The binder covers a patch of Immunity protein 70, from Lachnospiraceae, where strands and neighbouring loops present aspartates among tyrosines and aliphatic side chains.

The target sequence is: MELYLAKTLDGMKKYGPIYDLSMEPAERVESYQFGFEENEWLLDNVIDGINAECDTLLDDGDYDFISADKCKALKDYLKKMDKSMIPSEYHEVIQKLIEFSDKAIEYGTGMAIDL

The starting binder, a nanobody, is: QVQLQESGGGLVQAGGSLRLSCAASGGFFSLKSMAWFRQAPGKAREFAAGISGKGGYTDYEDSVKGRFTISRDNAKNTMYLQMNSLKPEDTAVYYCAASEFSRRSALRYEEAFDYWGKGTQVTVSS

Folding the sequences together gives this model.
């Protein structure tokens, strides 16, 4: 289970508007790996909000791409979450989601979530 | 590797029904996303219906919504397309497609599918 951040979209495999970032080298894609407990917590608490804000269709075992123009909505959603209500073991994955959304906006690219 | 075999095509009168089947066999991989694409004479192949690996998400091309129902039986490794209220405009070769990856947002795009059947002809007479 991983987050992907595109440093570039040049030459990447594409399915309609959806870029496949999963098989790219570190020079082109930054990745962050997370475990089963983070995956289940994200599914229960975060993913429905991401789908609503970013027009994604993520569910258990799904991959989706979030273009740079959707990453502002993603970042805003994540920053509105009450951090005191987030167990400390999930702070890192939330911080990575925010970091990747910021970098995707900066690069003019996008990010992906692979659950 | 994975082989997809369509069946259930044929000739039917307008207003009639057909049920297409796509049986998956071979390979070491679990099939996730599956879809039906169709190609009418002289036209590009186009998306008709798609289904997620667990069957919990379906998507349809606008012209078939409410008339076509996609389903799957994972115990039989088979996907189905129930086609009701058929119109002459539904005449096409229908292709089964499958992917090893679950990407619900990609169900409409041919590029998302690695495995394809040879197609089955559906002809709807007026």
């Amino acid at each position: 289970m991983e987050l992907y951040l595109a440093k570039t979209l040049d030459g990447m495999k594409k399915y309609g508007p959806i870029y496949d970032l999963s098989m790219e080298p570190a020079e082109r894609v930054e990745s962050y790996q997370f475990g089963f407990e983070e995956n289940e917590w994200l599914l229960d608490n975060v993913i429905d909000g991401i789908n609503a804000e970013c027009d994604t269709l993520l569910d258990d075992g799904d991959y989706d791409f979030i273009s740079a123009d959707k990453c502002k909505a993603l970042k805003d959603y994540l920053k509105k979450m009450d951090k005191s209500m987030i167990p400390s073991e999930y702070h890192e994955v939330i911080q990575k989601l925010i970091e990747f959304s910021d970098k995707a906006i900066e690069y003019g690219t996008g990010m992906a979530i692979d659950l | 590797q994975v082989q997809l075999q369509e069946s259930g095509g044929g000739l039917v009168q307008a207003g009639g029904s057909l049920r297409l089947s796509c049986a998956a066999s071979g390979g070491f991989f679990s099939l996730k996303s599956m879809a039906w694409f169709r190609q009418a004479p002289g036209k590009a192949r186009e998306f008709a219906a798609g289904i997620s690996g667990k069957g919990g998400y379906t998507d349809y091309e606008d012209s078939v919504k409410g008339r076509f129902t996609i389903s799957r039986d994972n115990a039989k490794n088979t996907m189905y397309l129930q086609m009701n209220s058929l119109k002459p405009e539904d005449t096409a070769v229908y292709y089964c497609a499958a992917s090893e990856f679950s990407r619900r947002s990609a169900l409409r795009y041919e590029e998302a599918f690695d495995y394809w059947g040879k197609g089955t002809q559906v002809t709807v007479s007026s």

All structures and shifts in binding here come from computation, not experiment. Numbering runs sequentially along each chain, not by an antibody scheme. Mutated residues are the binder's, and their contact partners are the target's. Each step starts from the reference, the best design so far, and its mutations are dropped unless they improve on it.

In CDR3, Ser102 hydrogen-bonds to target Asp62 and pairs backbones with Tyr63, while Ser105 touches Ile18 and hydrogen-bonds to Asp64. Is Ser102→Gly with Ser105→Asp positive, negative or null for affinity?

Prediction: Strongly negative, most likely. No reliable pose emerges. The new carboxylate may repel target Asp64, while glycine gives up a hydrogen-bonding hydroxyl.

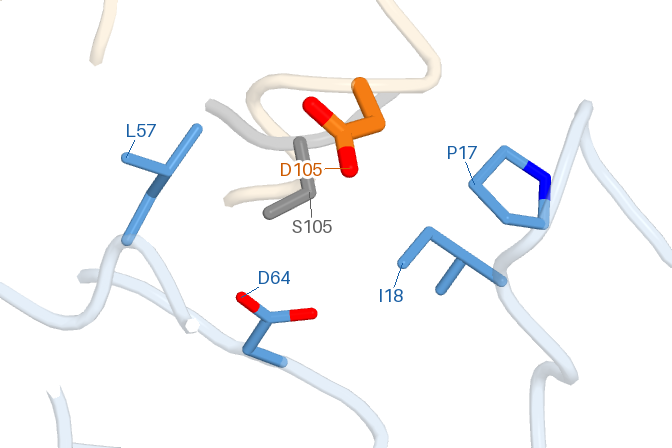
Ser105→Asp, with the old side chain gray, the new one orange, and target Ile18 and Asp64 among the blue residues. Throughout, dashed lines are the polar contacts of just the one model drawn; only those that persist from model to model count as bonds in the text.

Tyr57 in CDR2 rests on target Leu57. Arg103 in CDR3 contacts Tyr15 and Tyr63 and forms a salt bridge with Asp20. Does Tyr57→Phe with Arg103→Lys damage the interface?

Prediction: Yes, binding likely suffers. Both replacements keep those partners, but a hydrogen bond to Tyr15 disappears, as does the salt bridge from binder Lys54 to target Asp60. Either loss could matter.

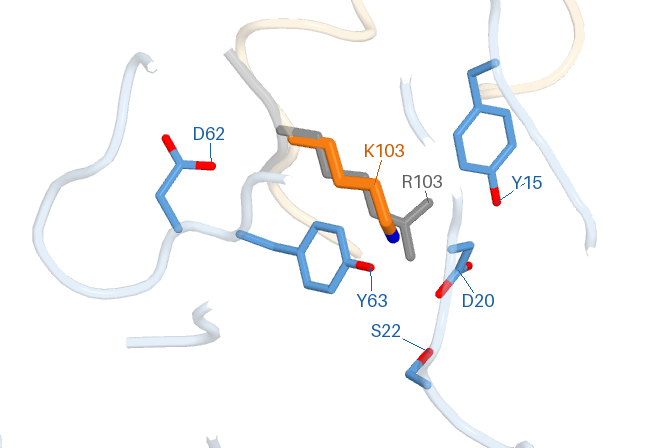
Arg103→Lys beside target Tyr15, Asp20 and Tyr63.

Ser102 and Arg103 hold target Asp62 and Asp20, respectively, while Ala106 only grazes Tyr15. Do Ser102→Asn, Arg103→Gly and Ala106→Ile give tighter, looser or the same binding?

Prediction: About the same, so the reference stays. Positions 102 and 103 nearly let go, but Ile106 meets target Tyr15 and Ile18, and binder Phe101 settles against Tyr15, Asp20 and Tyr63, perhaps compensating.

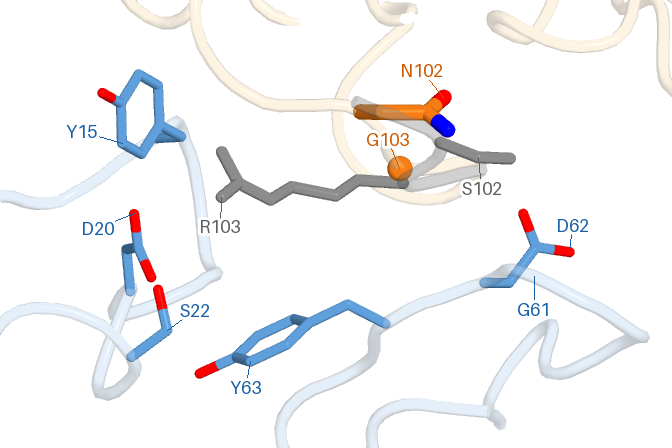
Arg103→Gly and Ser102→Asn near target Tyr15, Asp62 and Tyr63.

Tyr109 lies along target Tyr15, Gly16 and Pro17, and binder Asp114 brushes Lys13. Would you expect Tyr109→Lys with Asp114→Gly to help engagement?

Prediction: No, it should hinder engagement badly. The binder cannot be placed with confidence, possibly because the target loop loses its aromatic cover.

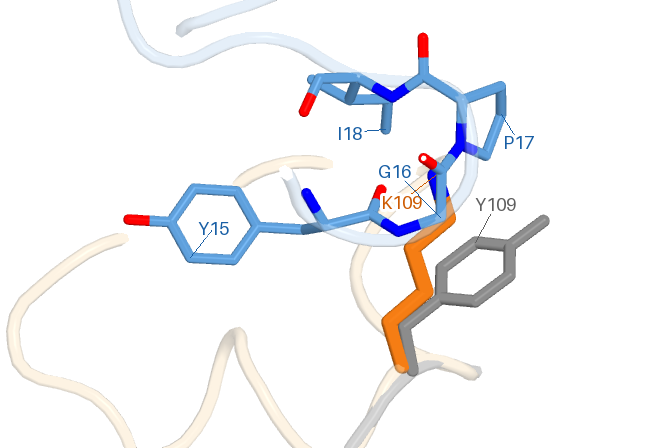
Tyr109→Lys, laid onto the earlier pose, by target Tyr15, Gly16 and Pro17.

Lys54 in CDR2 pairs with target Asp60, and Tyr109 covers the loop around Gly16. Would a variant with Lys54→His and Tyr109→Ser bind more weakly or strongly than the reference?

Prediction: Far more weakly, most likely. Its pose is uncertain, and giving up both a positive charge and a large ring may be responsible.

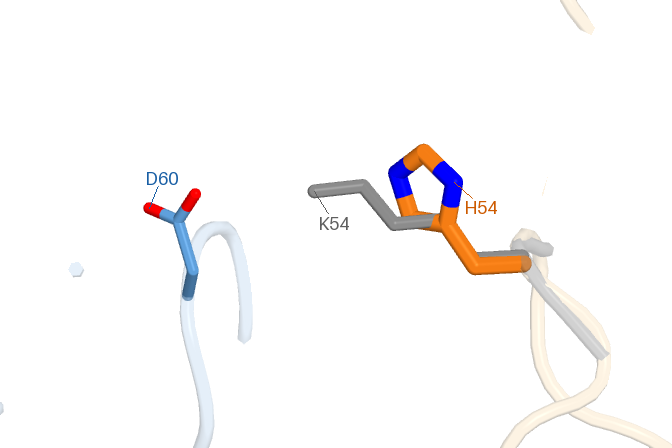
Lys54→His, laid onto the earlier pose, by target Asp60.

Tyr57 and Arg104 both touch target Leu57, and the arginine bridges to Asp59 and Asp62. What's the verdict on Tyr57→Met with Arg104→Lys?

Prediction: Unfavourable, with weaker binding and no dependable pose. Lysine keeps the charge but may span two carboxylates less well than arginine's broad guanidinium.

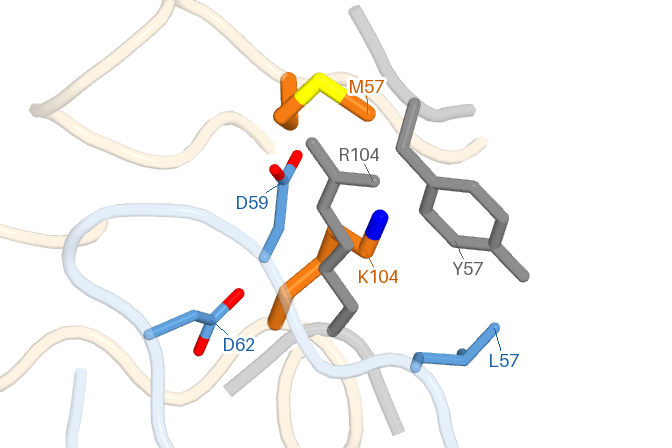
Arg104→Lys and Tyr57→Met with target Leu57, Asp59 and Asp62.

Tyr57 leans on target Leu57, and Ser102 bonds to Asp62. How would you rate Tyr57→Asp with Ser102→Asp for affinity: positive, negative or null?

Prediction: Very negative, most likely. The contacts are unresolved, but added carboxylates plausibly repel this acidic surface.

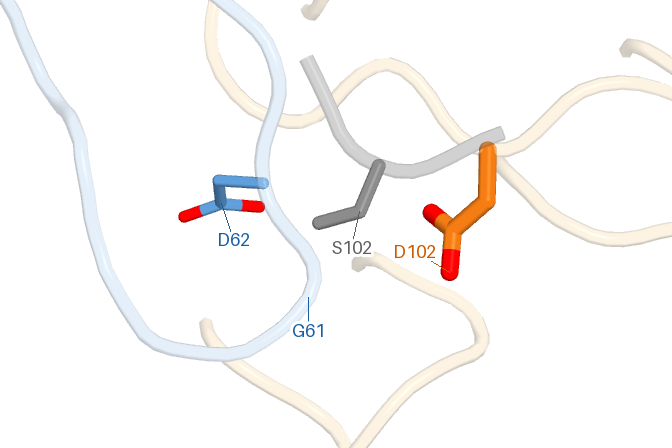
Ser102→Asp beside target Gly61 and Asp62.

Lys54, Ser102 and Arg103 engage target Asp60, Asp62 and Asp20, respectively. Can you tell whether Lys54→Tyr, Ser102→Tyr and Arg103→Asn harm the interface?

Prediction: Yes, binding likely suffers greatly. No trustworthy pose remains, perhaps because these aspartates all lose their partners together.

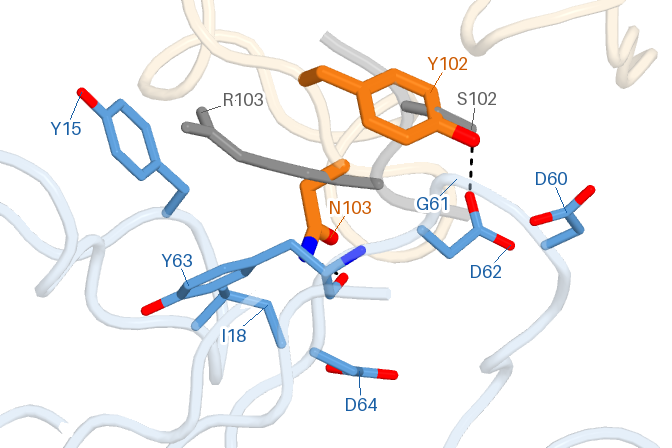
Arg103→Asn and Ser102→Tyr near target Tyr15, Asp62 and Tyr63.

Arg103 touches target Tyr15, Tyr63 and Asp20, while Ser105 reaches Ile18 and Asp64. Is binding tighter, looser or the same with Arg103→Leu and Ser105→Arg?

Prediction: Tighter, and this becomes the reference. Leu103 nestles among target Tyr15, Ile18, Tyr63 and Asp64. Arg105 lies against Ile18 and Leu57, forms a salt bridge with Asp64 and hydrogen-bonds to the Phe65 backbone. Binder Phe101 also gains contact with Tyr15, Asp20 and Tyr63. Better nonpolar packing and the new charge pair may outweigh the lost bridge to Asp20.

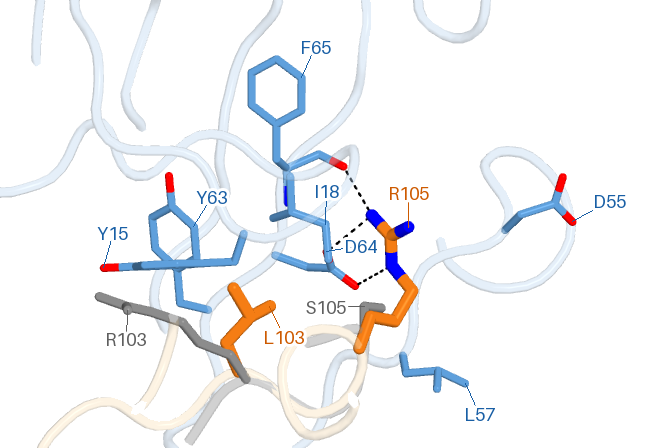
Arg103→Leu and Ser105→Arg among target Tyr15, Ile18, Asp64 and Phe65.

Ser99 has no steady partner, Phe101 lies against target Tyr15, Asp20 and Tyr63, and Ala112 touches Tyr15. Should Ser99→Asn, Phe101→Arg and Ala112→Gly help the binder engage?

Prediction: Yes, they should help, and all three carry forward. Arg101 bridges to target Asp20 and Asp114, hydrogen-bonds to Ser22 and still touches Tyr63. Asn99 meets Tyr15 as Gly112 largely withdraws. Charge pairing is a plausible cause, though no mutation is tested alone.

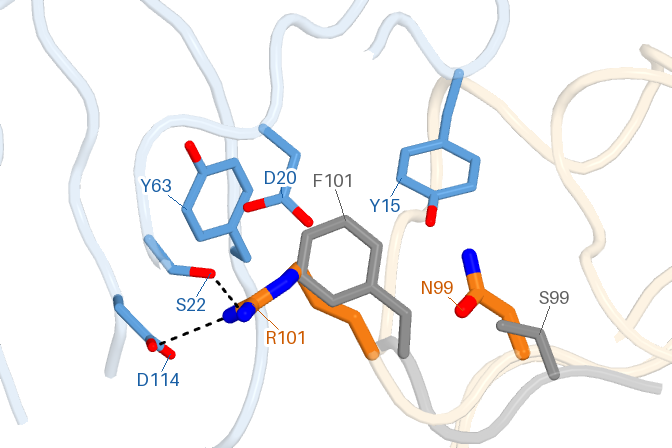
Phe101→Arg and Ser99→Asn with target Tyr15, Asp20, Ser22 and Asp114.

Ser52 in CDR2 makes no lasting contact, Asn99 touches target Tyr15, and Glu111 touches Gly16. Would Ser52→Gly, Asn99→Asp and Glu111→Ala make binding weaker or stronger?

Prediction: Much weaker, most likely. Asp99 disengages, and Ala111 meets Tyr15. Binder Arg101 shifts toward Tyr15 and leaves target Ser22, Tyr63 and Asp114, perhaps diverted by the new acid nearby.

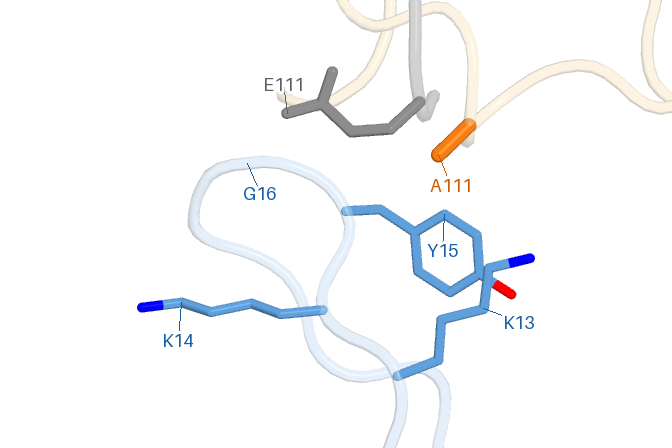
Glu111→Ala beside target Lys13, Lys14, Tyr15 and Gly16.

Arg101 pairs with target Asp20 and Asp114, Leu103 sits among Tyr15, Ile18 and Tyr63, and Tyr109 covers Gly16 and Pro17. What's the verdict on Arg101→Pro, Leu103→Trp and Tyr109→Glu?

Prediction: Highly unfavourable, with no settled pose. Proline cannot make the salt bridges, tryptophan may be too bulky, and glutamate probably covers the loop poorly.

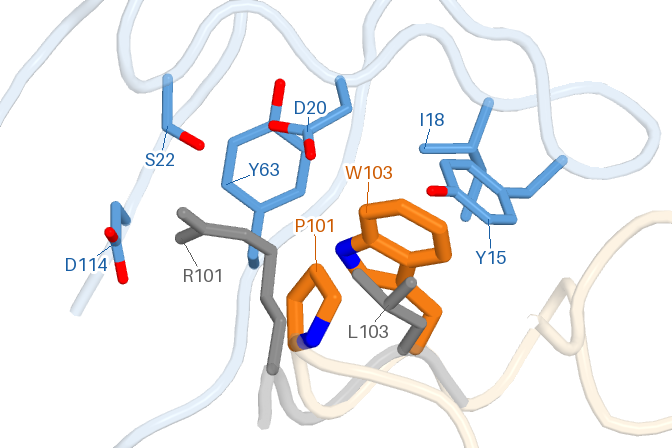
Leu103→Trp and Arg101→Pro near target Tyr15, Ile18, Asp20 and Tyr63.

With Arg101 still on those aspartates and Tyr109 on that loop, does Arg101→His with Tyr109→Asp rate as positive, negative or null?

Prediction: Sharply negative, most likely. The placement is unreliable. Histidine is shorter and mostly neutral, and aspartate has no ring, so both contacts may fail.

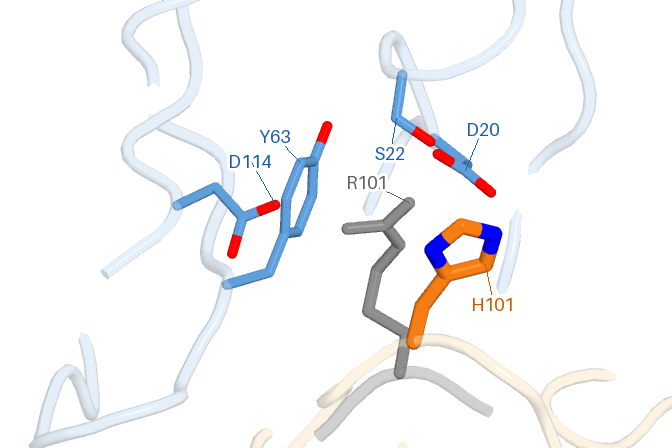
Arg101→His with target Asp20, Ser22, Tyr63 and Asp114.

Tyr57 contacts target Leu57, and Ser102 hydrogen-bonds to Asp62. Does removing their hydroxyls, through Tyr57→Phe and Ser102→Ala, damage the interface?

Prediction: Yes, binding likely suffers severely. Phe57 only skims Leu57, and Ala102 keeps the backbone pairing with Tyr63 but loses the bond to Asp62. Either hydroxyl, or both, could be important.

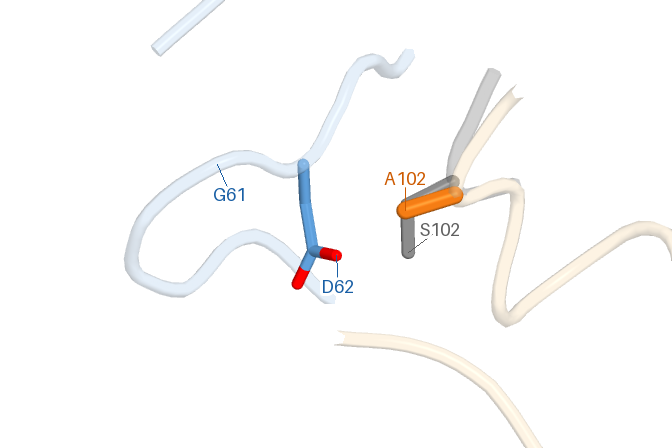
Ser102→Ala beside target Gly61 and Asp62.

Ser102 bonds to target Asp62, Leu103 contacts Tyr15, Ile18 and Tyr63, and Arg104 bridges Asp59 and Asp62. Do Ser102→Ile, Leu103→Ser and Arg104→Lys leave binding tighter, looser or the same?

Prediction: Far looser. Ile102 hardly reaches the target, Ser103 offers only a backbone bond to Asp62, and Lys104 bridges to Asp59 alone. The hold on the strand appears to unravel.

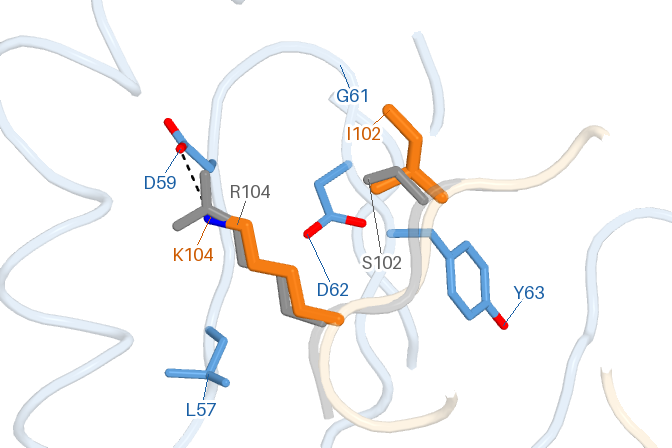
Arg104→Lys and Ser102→Ile near target Asp59, Asp62 and Tyr63.

Ser102 holds target Asp62, while the binder's Asp114 now pairs with Lys13 and hydrogen-bonds to Tyr15. Would you expect Ser102→Gly with Asp114→Ile to aid engagement?

Prediction: No, it should hinder it. Gly102 retains only the backbone bond to Tyr63, and Ile114 finds no stable partner. The missing polar contacts probably explain the decline.

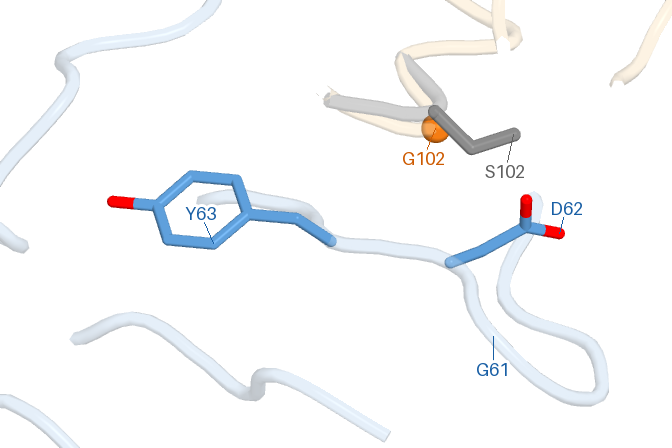
Ser102→Gly with target Gly61, Asp62 and Tyr63.

Gly55 in CDR2 has no steady contact, and Glu111 rests on target Gly16. Would Gly55→Arg with Glu111→Asp bind more weakly or strongly than the reference?

Prediction: More strongly, most likely, and both are kept. Arg55 forms a salt bridge with target Asp59, and Asp111 hydrogen-bonds to the Gly16 backbone. Binder Arg104 and Arg105 add packing against Asp59 and Thr56, respectively. Either new polar link may contribute.

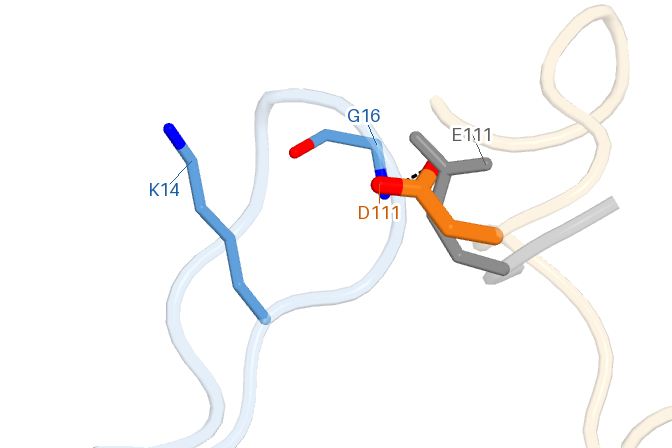
Glu111→Asp beside target Lys14 and Gly16.

That design is the best overall, predicted to bind far better than the start, with a confidently modelled interface: QVQLQESGGGLVQAGGSLRLSCAASGGFFSLKSMAWFRQAPGKAREFAAGISGKRGYTDYEDSVKGRFTISRDNAKNTMYLQMNSLKPEDTAVYYCAANERSLRRALRYEDGFDYWGKGTQVTVSS

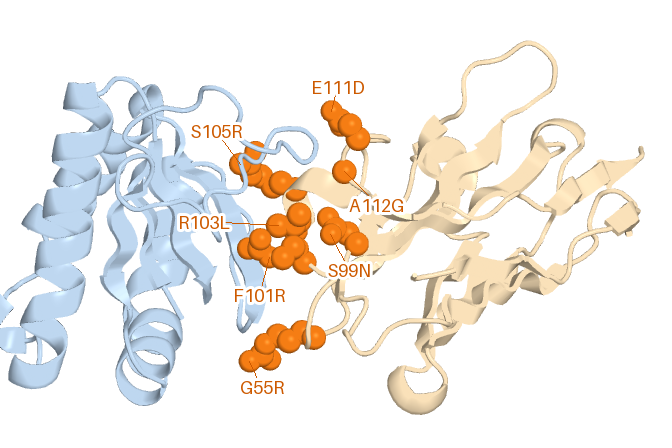
The final complex, with the target pale blue, the binder pale orange and side chains that differ from the start as orange spheres.

What does this target want from a binder? The predictions favour positive side chains facing its aspartates: binder Lys54 at Asp60, Arg55 at Asp59, Arg101 at Asp20, Arg104 at Asp59 and Asp62, and Arg105 at Asp64. Between the CDR3 arginines, they favour a small hydrogen-bonding serine at 102 and a nonpolar leucine at 103, set among target Tyr15, Ile18 and Tyr63. Binder Asn99, Ala106, Tyr109, Asp111 and Asp114 line the target loop from Lys13 to Pro17, where acids do find partners.

The predictions disfavour variants that put acids at binder positions 57, 99, 102, 105 or 109, swap Arg104 for lysine, or give up Tyr57 or Tyr109, and no variant that replaces Ser102 comes out ahead. Because the mutations always come in groups, each of these single-position preferences remains an inference.